# Editing a minibinder against a YceI-like protein

An arginine stands on one strand of the target, its long, positively charged side chain close to small alanines and polar threonines. The target is a lipid/polyisoprenoid-binding YceI-like domain-containing protein from Bacteroidota, and the binder is a helical minibinder of 69 residues.

Target sequence: MPPYKFFFISCLLLCNIVSAQHIYEAGDGLVSFHSSAPHELIRASSGQLNCAIDVQKKQFAFRIDMRSFMGFNSPLQREHFNENYMESERYPEATFTGKIIEDNDLTRDGEYEVRAKGKMYIHGIAQERIIKAHVSTKNGKMSISAAFMVSLADHDIKIPRVVYDKLAPDISVTVKADLKPGK

Starting binder: MARELTDEEEIERLLAVVVARSNRGPDGRPFTVEELAGSDDPAARIARSVLRRLAPEYAEYRRALRRRR

This is the structural model for those sequences.
């Protein structure tokens, strides 16, 4: 039994997951949404999207704090969004987690169109979605963008009739993020 | 002996790490998953779920990393 084994147990316990793997991440991704009705009733954005993509396993995880959205028409609209529509105290986050279908090597510089298949969790309800995304990798940085619709009914989001008379049943969402390799 | 994680379990672990590293503790440092799980942060639920459900698999994974050294 070699007596010269170094004791790295404490260091290994302090290391989260081995972060030398092929994970690209960001904590400042941009999510924007608006109603797609002729009268835009609600719009907001957040620059606090948490993002990770494991390019080796083709797995991804995205998370946003619902209370991070800003840019509503008024402070009262934001309060209604969080308290009445989304119930953000009970459901503080939305997530999208899953796998990228295509087997492209996203670490190589280039432009890629991919399909992200996963569970979209909003307002306590998970829906399986396939979201098309554009990925641009340059010089060790990965930019992603996507645009998609979210159905209020699919996530049991109820807005009082007095407020939503002109609101479309679907909400337009855009996502943009610049991910970097984890240290 | 340790069971292999499903893709869903690996993805859940990935989410917990991302959420922990995206949040700051009282000392301004990013959380570890363990620190987030013990905190008052709304996202602590994700970290607690992962540690409760996947702790044996995490320990086995960590032990395997030590053997490569």
């Amino acid at each position: 039994m070699p007596p010269y084994k170094f004791f790295f147990i404490s260091c290994l316990l302090l290391c989260n997951i081995v972060s030398a793997q092929h994970i690209y991440e960001a904590g400042d991704g941009l999510v924007s949404f608006h109603s797609s009705a002729p009268h835009e009733l609600i719009r907001a954005s957040s620059g606090q999207l948490n993002c990770a993509i494991d390019v080796q396993k083709k797995q991804f995880a995205f998370r946003i704090d619902m209370r991070s959205f800003m840019g509503f028409n008024s402070p009262l609209q934001r309060e209604h969004f969080n308290e009445n529509y989304m119930e953000s105290e009970r459901y503080p986050e939305a997530t999208f987690t899953g796998k990228i279908i295509e087997d492209n090597d996203l670490t190589r510089d280039g432009e890629y169109e991919v399909r992200a298949k996963g569970k979209m969790y909003i307002h306590g309800i998970a829906q399986e979605r396939i979201i098309k995304a554009h990925v641009s990798t340059k010089n060790g940085k990965m930019s992603i963008s996507a645009a998609f619709m979210v159905s209020l009914a699919d996530h049991d989001i109820k807005i009082p009739r007095v407020v939503y008379d002109k609101l479309a049943p679907d909400i337009s969402v855009t996502v943009k993020a610049d991910l970097k390799p984890g240290k | 002996m340790a069971r292999e994680l499903t893709d869903e379990e690996e993805i859940e672990r990935l989410l917990a790490v991302v959420v922990a590293r995206s949040n700051r503790g009282p000392d301004g440092r990013p959380f570890t998953v363990e620190e987030l799980a013990g905190s008052d942060d709304p996202a602590a639920r994700i970290a607690r779920s992962v540690l409760r459900r996947l702790a044996p698999e995490y320990a086995e994974y960590r032990r395997a990393l030590r053997r490569r050294r």

All structures and binding outcomes here come from computation, and none has been measured in a laboratory. Each mutant carries an edit to the binder and is compared with the template, meaning the best design so far.

## 1. Asn23Tyr

What happens when tyrosine replaces the binder's loop residue Asn23?

The mutant is predicted to bind far better, and it becomes the template. Asparagine only grazes target Arg63, whereas tyrosine hydrogen-bonds to it. The pose also shifts: binder Ser22 gains a hydrogen bond to the same arginine, binder Val18 meets target Ala61, and binder Leu15 trades target Arg63 for Thr97. The benefit may owe as much to this reseating of helix 1 as to the tyrosine's own bond.

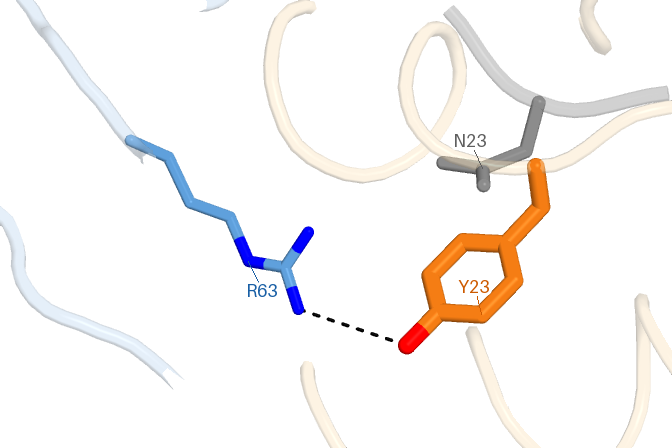
Asn23Tyr beside target Arg63, with the old side chain gray, the new one orange and target residues blue. The close-ups each come from a single predicted structure, whose polar contacts are dashed; the description keeps to bonds found in a majority of the models.

## 2. Glu10Gln

Does it matter if Glu10, on binder helix 1, becomes a neutral glutamine?

Predicted binding is about the same, so the template stays. Glutamine keeps the hydrogen bond to target Gln59 but gives up the packing and salt bridge with target Lys57. Elsewhere, binder Leu14 reaches target Asp54, while binder Val19 and Tyr23 let go of target Arg63. The salt bridge appears dispensable.

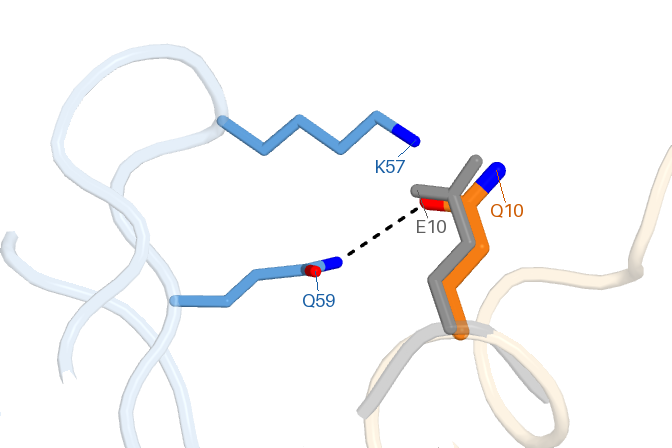
Glu10Gln with target Lys57 and Gln59.

## 3. Asp7Trp

How does tryptophan fare in place of Asp7, early in binder helix 1?

This mutant is predicted to bind far worse and is set aside. Aspartate lies against target Lys99 and forms a salt bridge with it. With tryptophan, no reliable pose emerges, plausibly because a large neutral ring neither matches the lysine's charge nor fits the space.

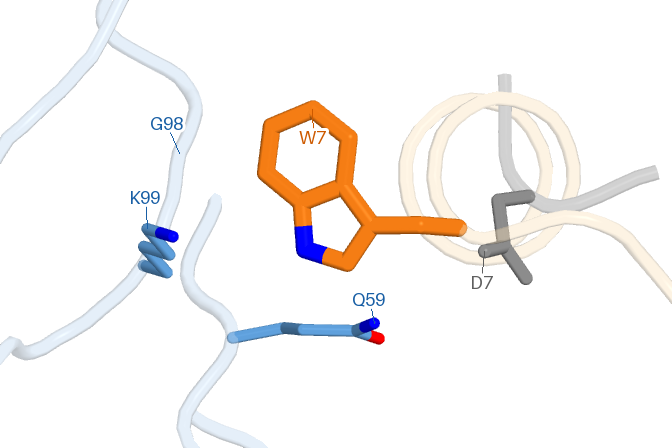
Asp7Trp with target Gln59, Gly98 and Lys99.

## 4. Glu10Ser

What does serine do in place of the binder's Glu10?

It is predicted to bind better, and the edit joins Asn23Tyr in the template. Serine loses the salt bridge but still rests against target Lys57, which glutamine does not, and it hydrogen-bonds to target Gln59. A short polar side chain may simply fit here more comfortably. Binder Leu14 exchanges target Ala61 for Asp54. Binder Tyr23 loses its hydrogen bond to target Arg63, suggesting that this bond is not essential.

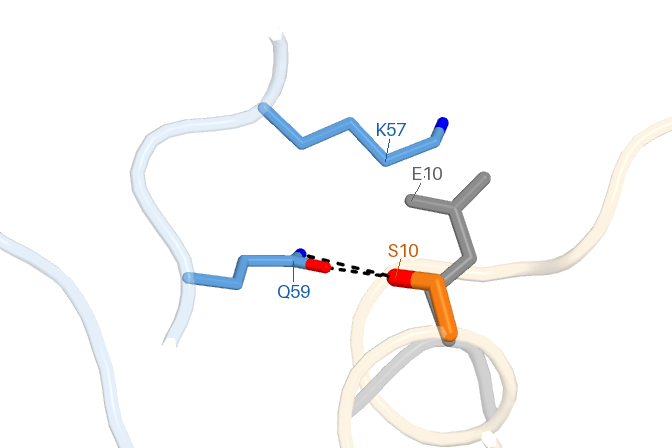
Glu10Ser with target Lys57 and Gln59.

## 5. Ile11Leu

What follows from swapping Ile11 on binder helix 1 for its isomer, leucine?

Binding is predicted to be far worse, and isoleucine stays. Isoleucine sits against target Gln59, Thr97 and Gly98, while leucine misses the glycine. The pose moves, giving binder Asp7 a backbone hydrogen bond with target Gln59 but separating binder Arg53 and Leu54 from target Glu93. Isoleucine branches nearer the backbone, and that shape probably helps seat the binder so that helices 1 and 3 both reach the target.

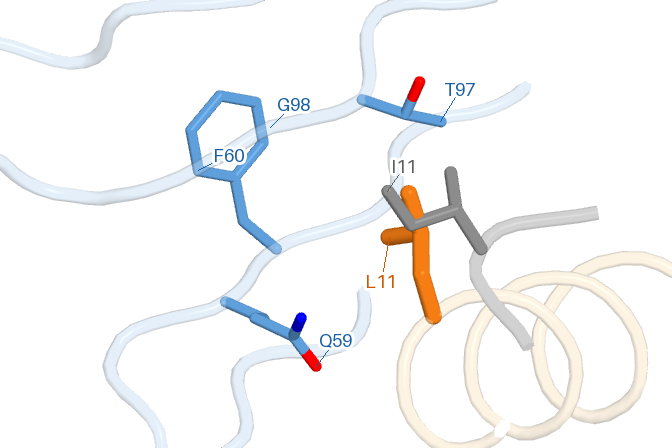
Ile11Leu with target Gln59, Phe60, Thr97 and Gly98.

## 6. Arg13Leu

How does the binder respond when Arg13 on helix 1 becomes leucine?

The mutant is predicted to bind about as well as the template, which is kept. Arginine only brushes target Asp54, and leucine makes no lasting contact. In the shifted pose, gains and losses seem to cancel: binder Leu14, for example, regains target Ala61 but leaves Ile23 and Asp54.

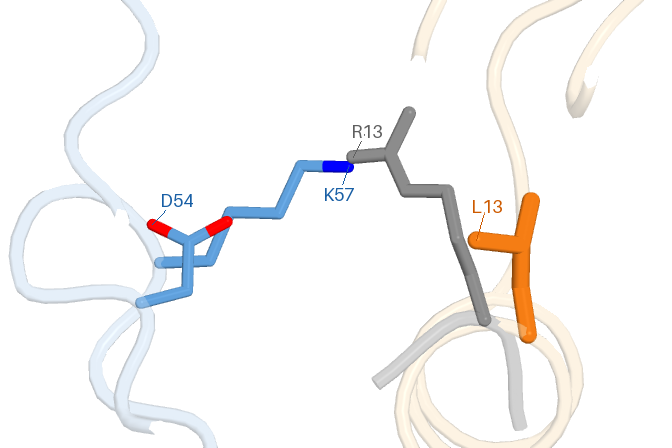
Arg13Leu with target Asp54 and Lys57.

## 7. Leu54Gly

What if Leu54, on binder helix 3, becomes glycine?

The prediction is far worse binding, so the edit is dropped. Leucine leans on target Glu93, and glycine has no side chain to do so. The salt bridge from binder Arg53 to that glutamate disappears, as does the hydrogen bond from binder Ser22 to target Asn50. Binder Arg62 pairs with the glutamate instead, evidently without making up the loss. Glycine may also loosen the helix.

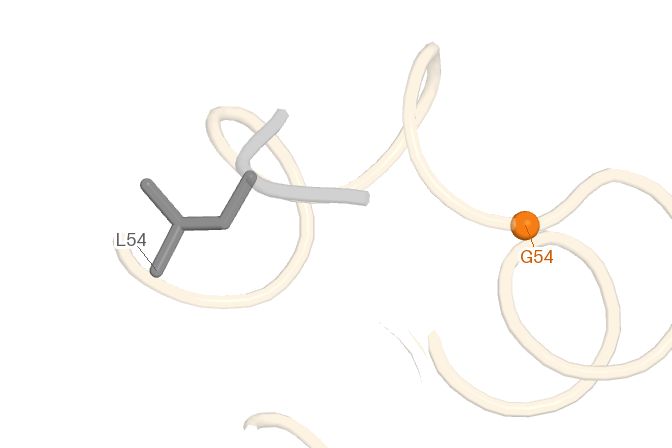
Leu54Gly, with the old binder laid onto the new pose and no target residue near enough to draw.

## 8. Leu54Phe

How does an aromatic phenylalanine compare with the binder's Leu54?

The mutant is predicted to bind far worse, leaving the template unchanged. Leucine's contact with target Glu93 gives way to a complex too uncertain to interpret. Both side chains are hydrophobic, so the rigid ring's size or shape is the likely problem.

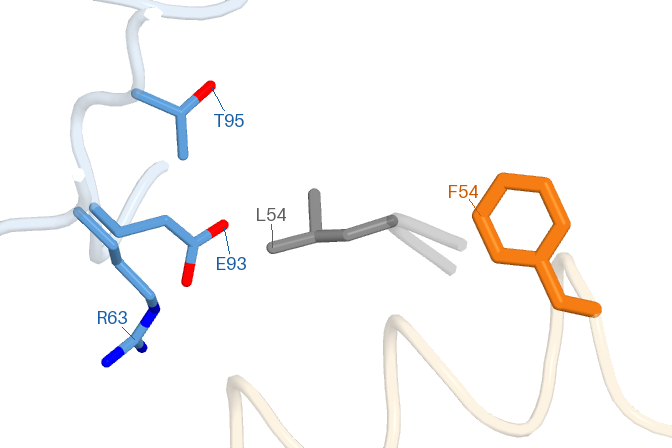
Leu54Phe laid onto the template's pose, with target Arg63, Glu93 and Thr95.

## 9. Leu54Tyr

What about tyrosine, a ring with a hydroxyl, at binder position 54?

It too is predicted to bind far worse and is not kept. A hydroxyl could in principle hydrogen-bond to target Glu93, where leucine only packs, but no dependable pose supports that. The ring may again be too bulky.

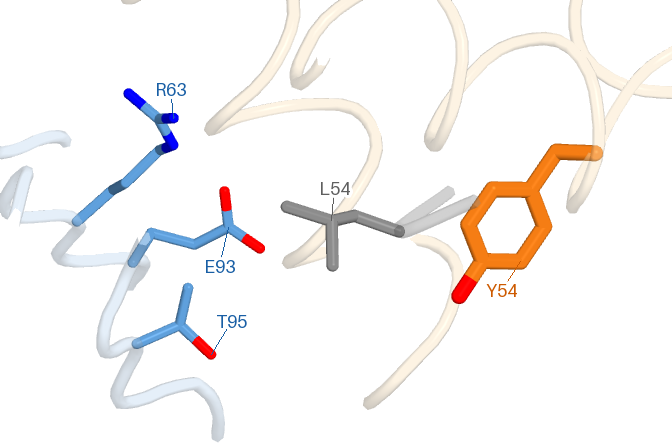
Leu54Tyr laid onto the template's pose, with target Arg63, Glu93 and Thr95.

## 10. Leu54Asn

What does asparagine, polar and nearer leucine's size, do at binder position 54?

Far worse binding is predicted, and leucine remains. The mutant cannot be placed on the target with confidence, so the fate of the contact with target Glu93 is unknown. Together, the edits here suggest a need for a medium-sized, nonpolar, helix-favoring residue, which may support the binder's own fold as well.

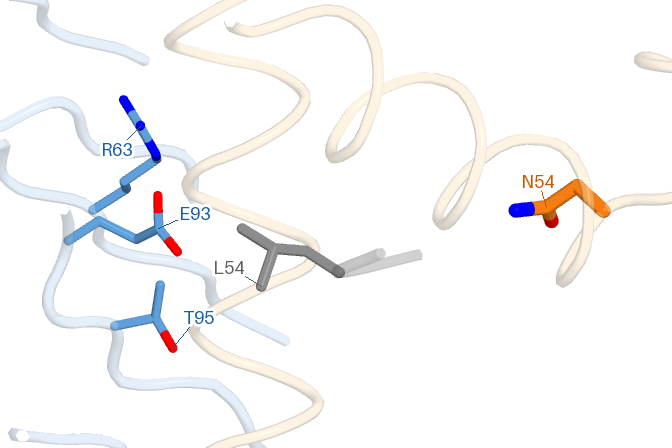
Leu54Asn laid onto the template's pose, with target Arg63, Glu93 and Thr95.

## 11. Leu14Trp

What is the effect of enlarging Leu14, on binder helix 1, to tryptophan?

This mutant is predicted to bind far worse and is discarded. Leucine nestles among target Ile23, Ala52, Asp54, Gln59 and Phe60, whereas tryptophan yields no trustworthy pose. The small alanine probably leaves a hollow that holds leucine but is too tight for a double ring.

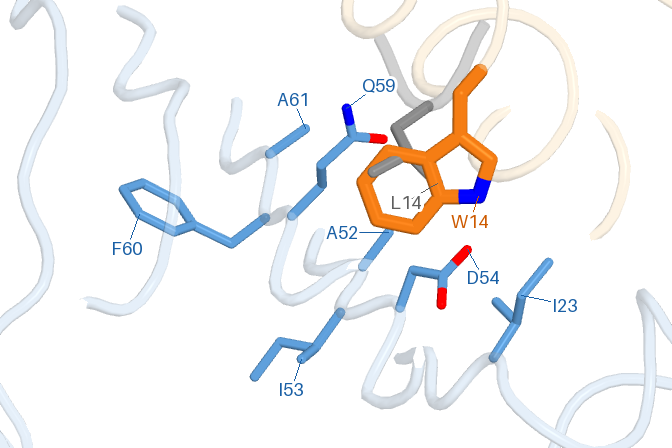
Leu14Trp with target Ile23, Ala52, Ile53, Asp54, Gln59, Phe60 and Ala61.

## 12. Leu14Gly

And if the binder's Leu14 becomes glycine instead?

Predicted binding is far worse, so the template keeps leucine. No convincing pose is found. Glycine presumably leaves the hollow around target Ala52 empty and weakens helix 1. Taken with the tryptophan mutant, this suggests that the space must be filled without crowding.

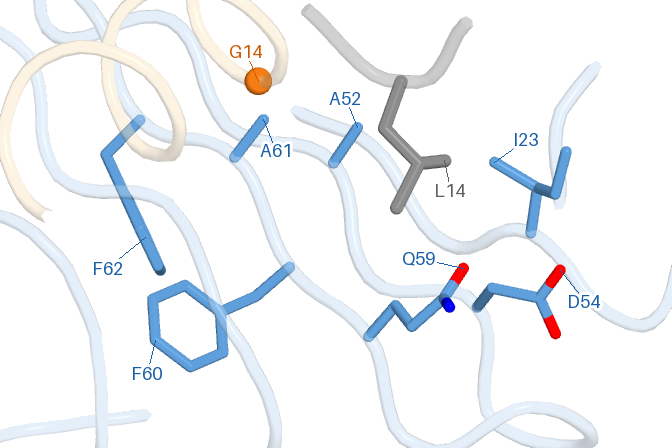
Leu14Gly laid onto the template's pose, with target residues including Ile23, Ala52, Asp54, Gln59 and Phe60.

## 13. Val17Ile

What changes when Val17 on binder helix 1 grows by one carbon to isoleucine?

The mutant is predicted to bind better and becomes the template. Valine scarcely reaches target Glu25 and Ala52, while isoleucine settles against target Ile23 and Glu25. The extra carbon likely closes a small gap, burying nonpolar surface on the target's isoleucine and the stem of its glutamate.

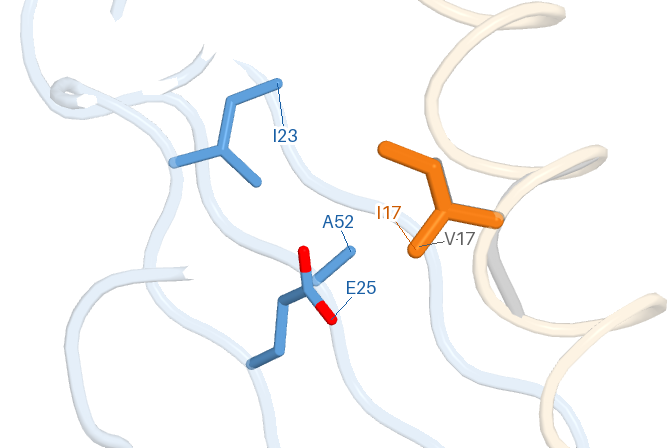
Val17Ile with target Ile23, Glu25 and Ala52.

## 14. Pro56Ala

Does replacing Pro56 on binder helix 4 with alanine make a difference?

Little change in binding is predicted, and the edit is not carried forward. Neither residue stays in contact with the target. Elsewhere, binder Glu4, Leu5 and Asp7 gain polar contacts with target Lys57, while binder Val18 leaves target Ala52 and binder Leu54 leaves target Glu93. These changes may offset each other, though no contact at the edited position explains them.

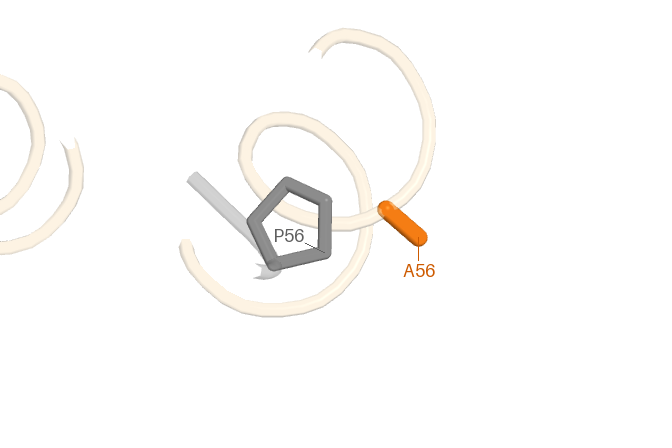
Pro56Ala, with the old binder laid onto the new pose and no target residue near enough to draw.

## 15. Arg21Asn

How does asparagine perform in place of Arg21 on binder helix 1?

It is predicted to bind about equally well, and the template stands. Arginine lies along target Glu25 and forms a salt bridge with it, whereas asparagine offers a hydrogen bond. A neutral polar partner appears sufficient for this glutamate.

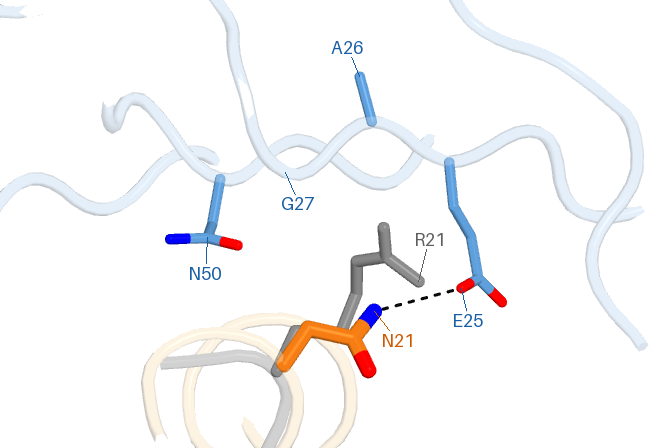
Arg21Asn with target Glu25, Ala26, Gly27 and Asn50.

## The final design and what the target wants

The best design is Glu10Ser+Val17Ile+Asn23Tyr. It is predicted to bind far better than the start, with a confidently modelled interface.

Final binder: MARELTDEESIERLLAIVVARSYRGPDGRPFTVEELAGSDDPAARIARSVLRRLAPEYAEYRRALRRRR

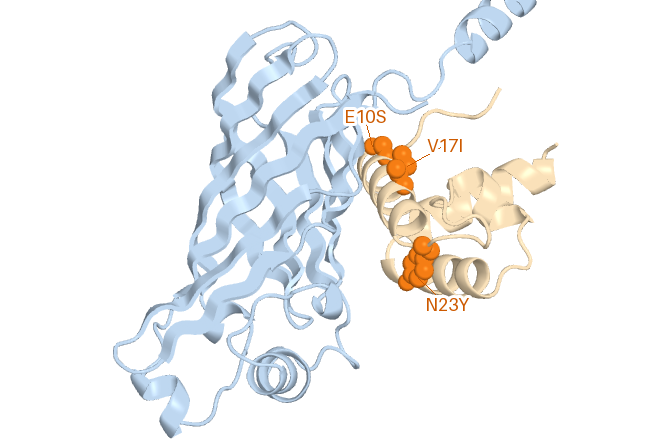
The whole final complex, with the target pale blue, the binder pale orange and the side chains that differ from the start as orange spheres.

The predictions favor a binder whose helix 1 lays aliphatic side chains across the target's strands. Binder Ile11 covers target Thr97 and Gly98, binder Leu14 fills the space by target Ala52, and binder Ile17 reaches target Ile23. The binder's Leu15 and Val18 extend this surface, though no edit tests them. On helix 3, leucine is favored at position 54, where it and binder Arg53 meet target Glu93.

Around this core, the predictions favor polar partners: binder Asp7 for target Lys99, a small serine at binder position 10 for target Gln59, and arginine or asparagine at binder position 21 for target Glu25. Binder Ser22 hydrogen-bonds to target Asn50 and Arg63. Tyrosine is preferred at binder position 23, perhaps for its effect on the pose, since its own hydrogen bond does not persist.

The changes predicted to harm the binder are tryptophan at position 7, leucine at 11, tryptophan or glycine at 14, and glycine, asparagine, phenylalanine or tyrosine at 54. At the packed positions, the predictions favor a close match of shape over added bulk.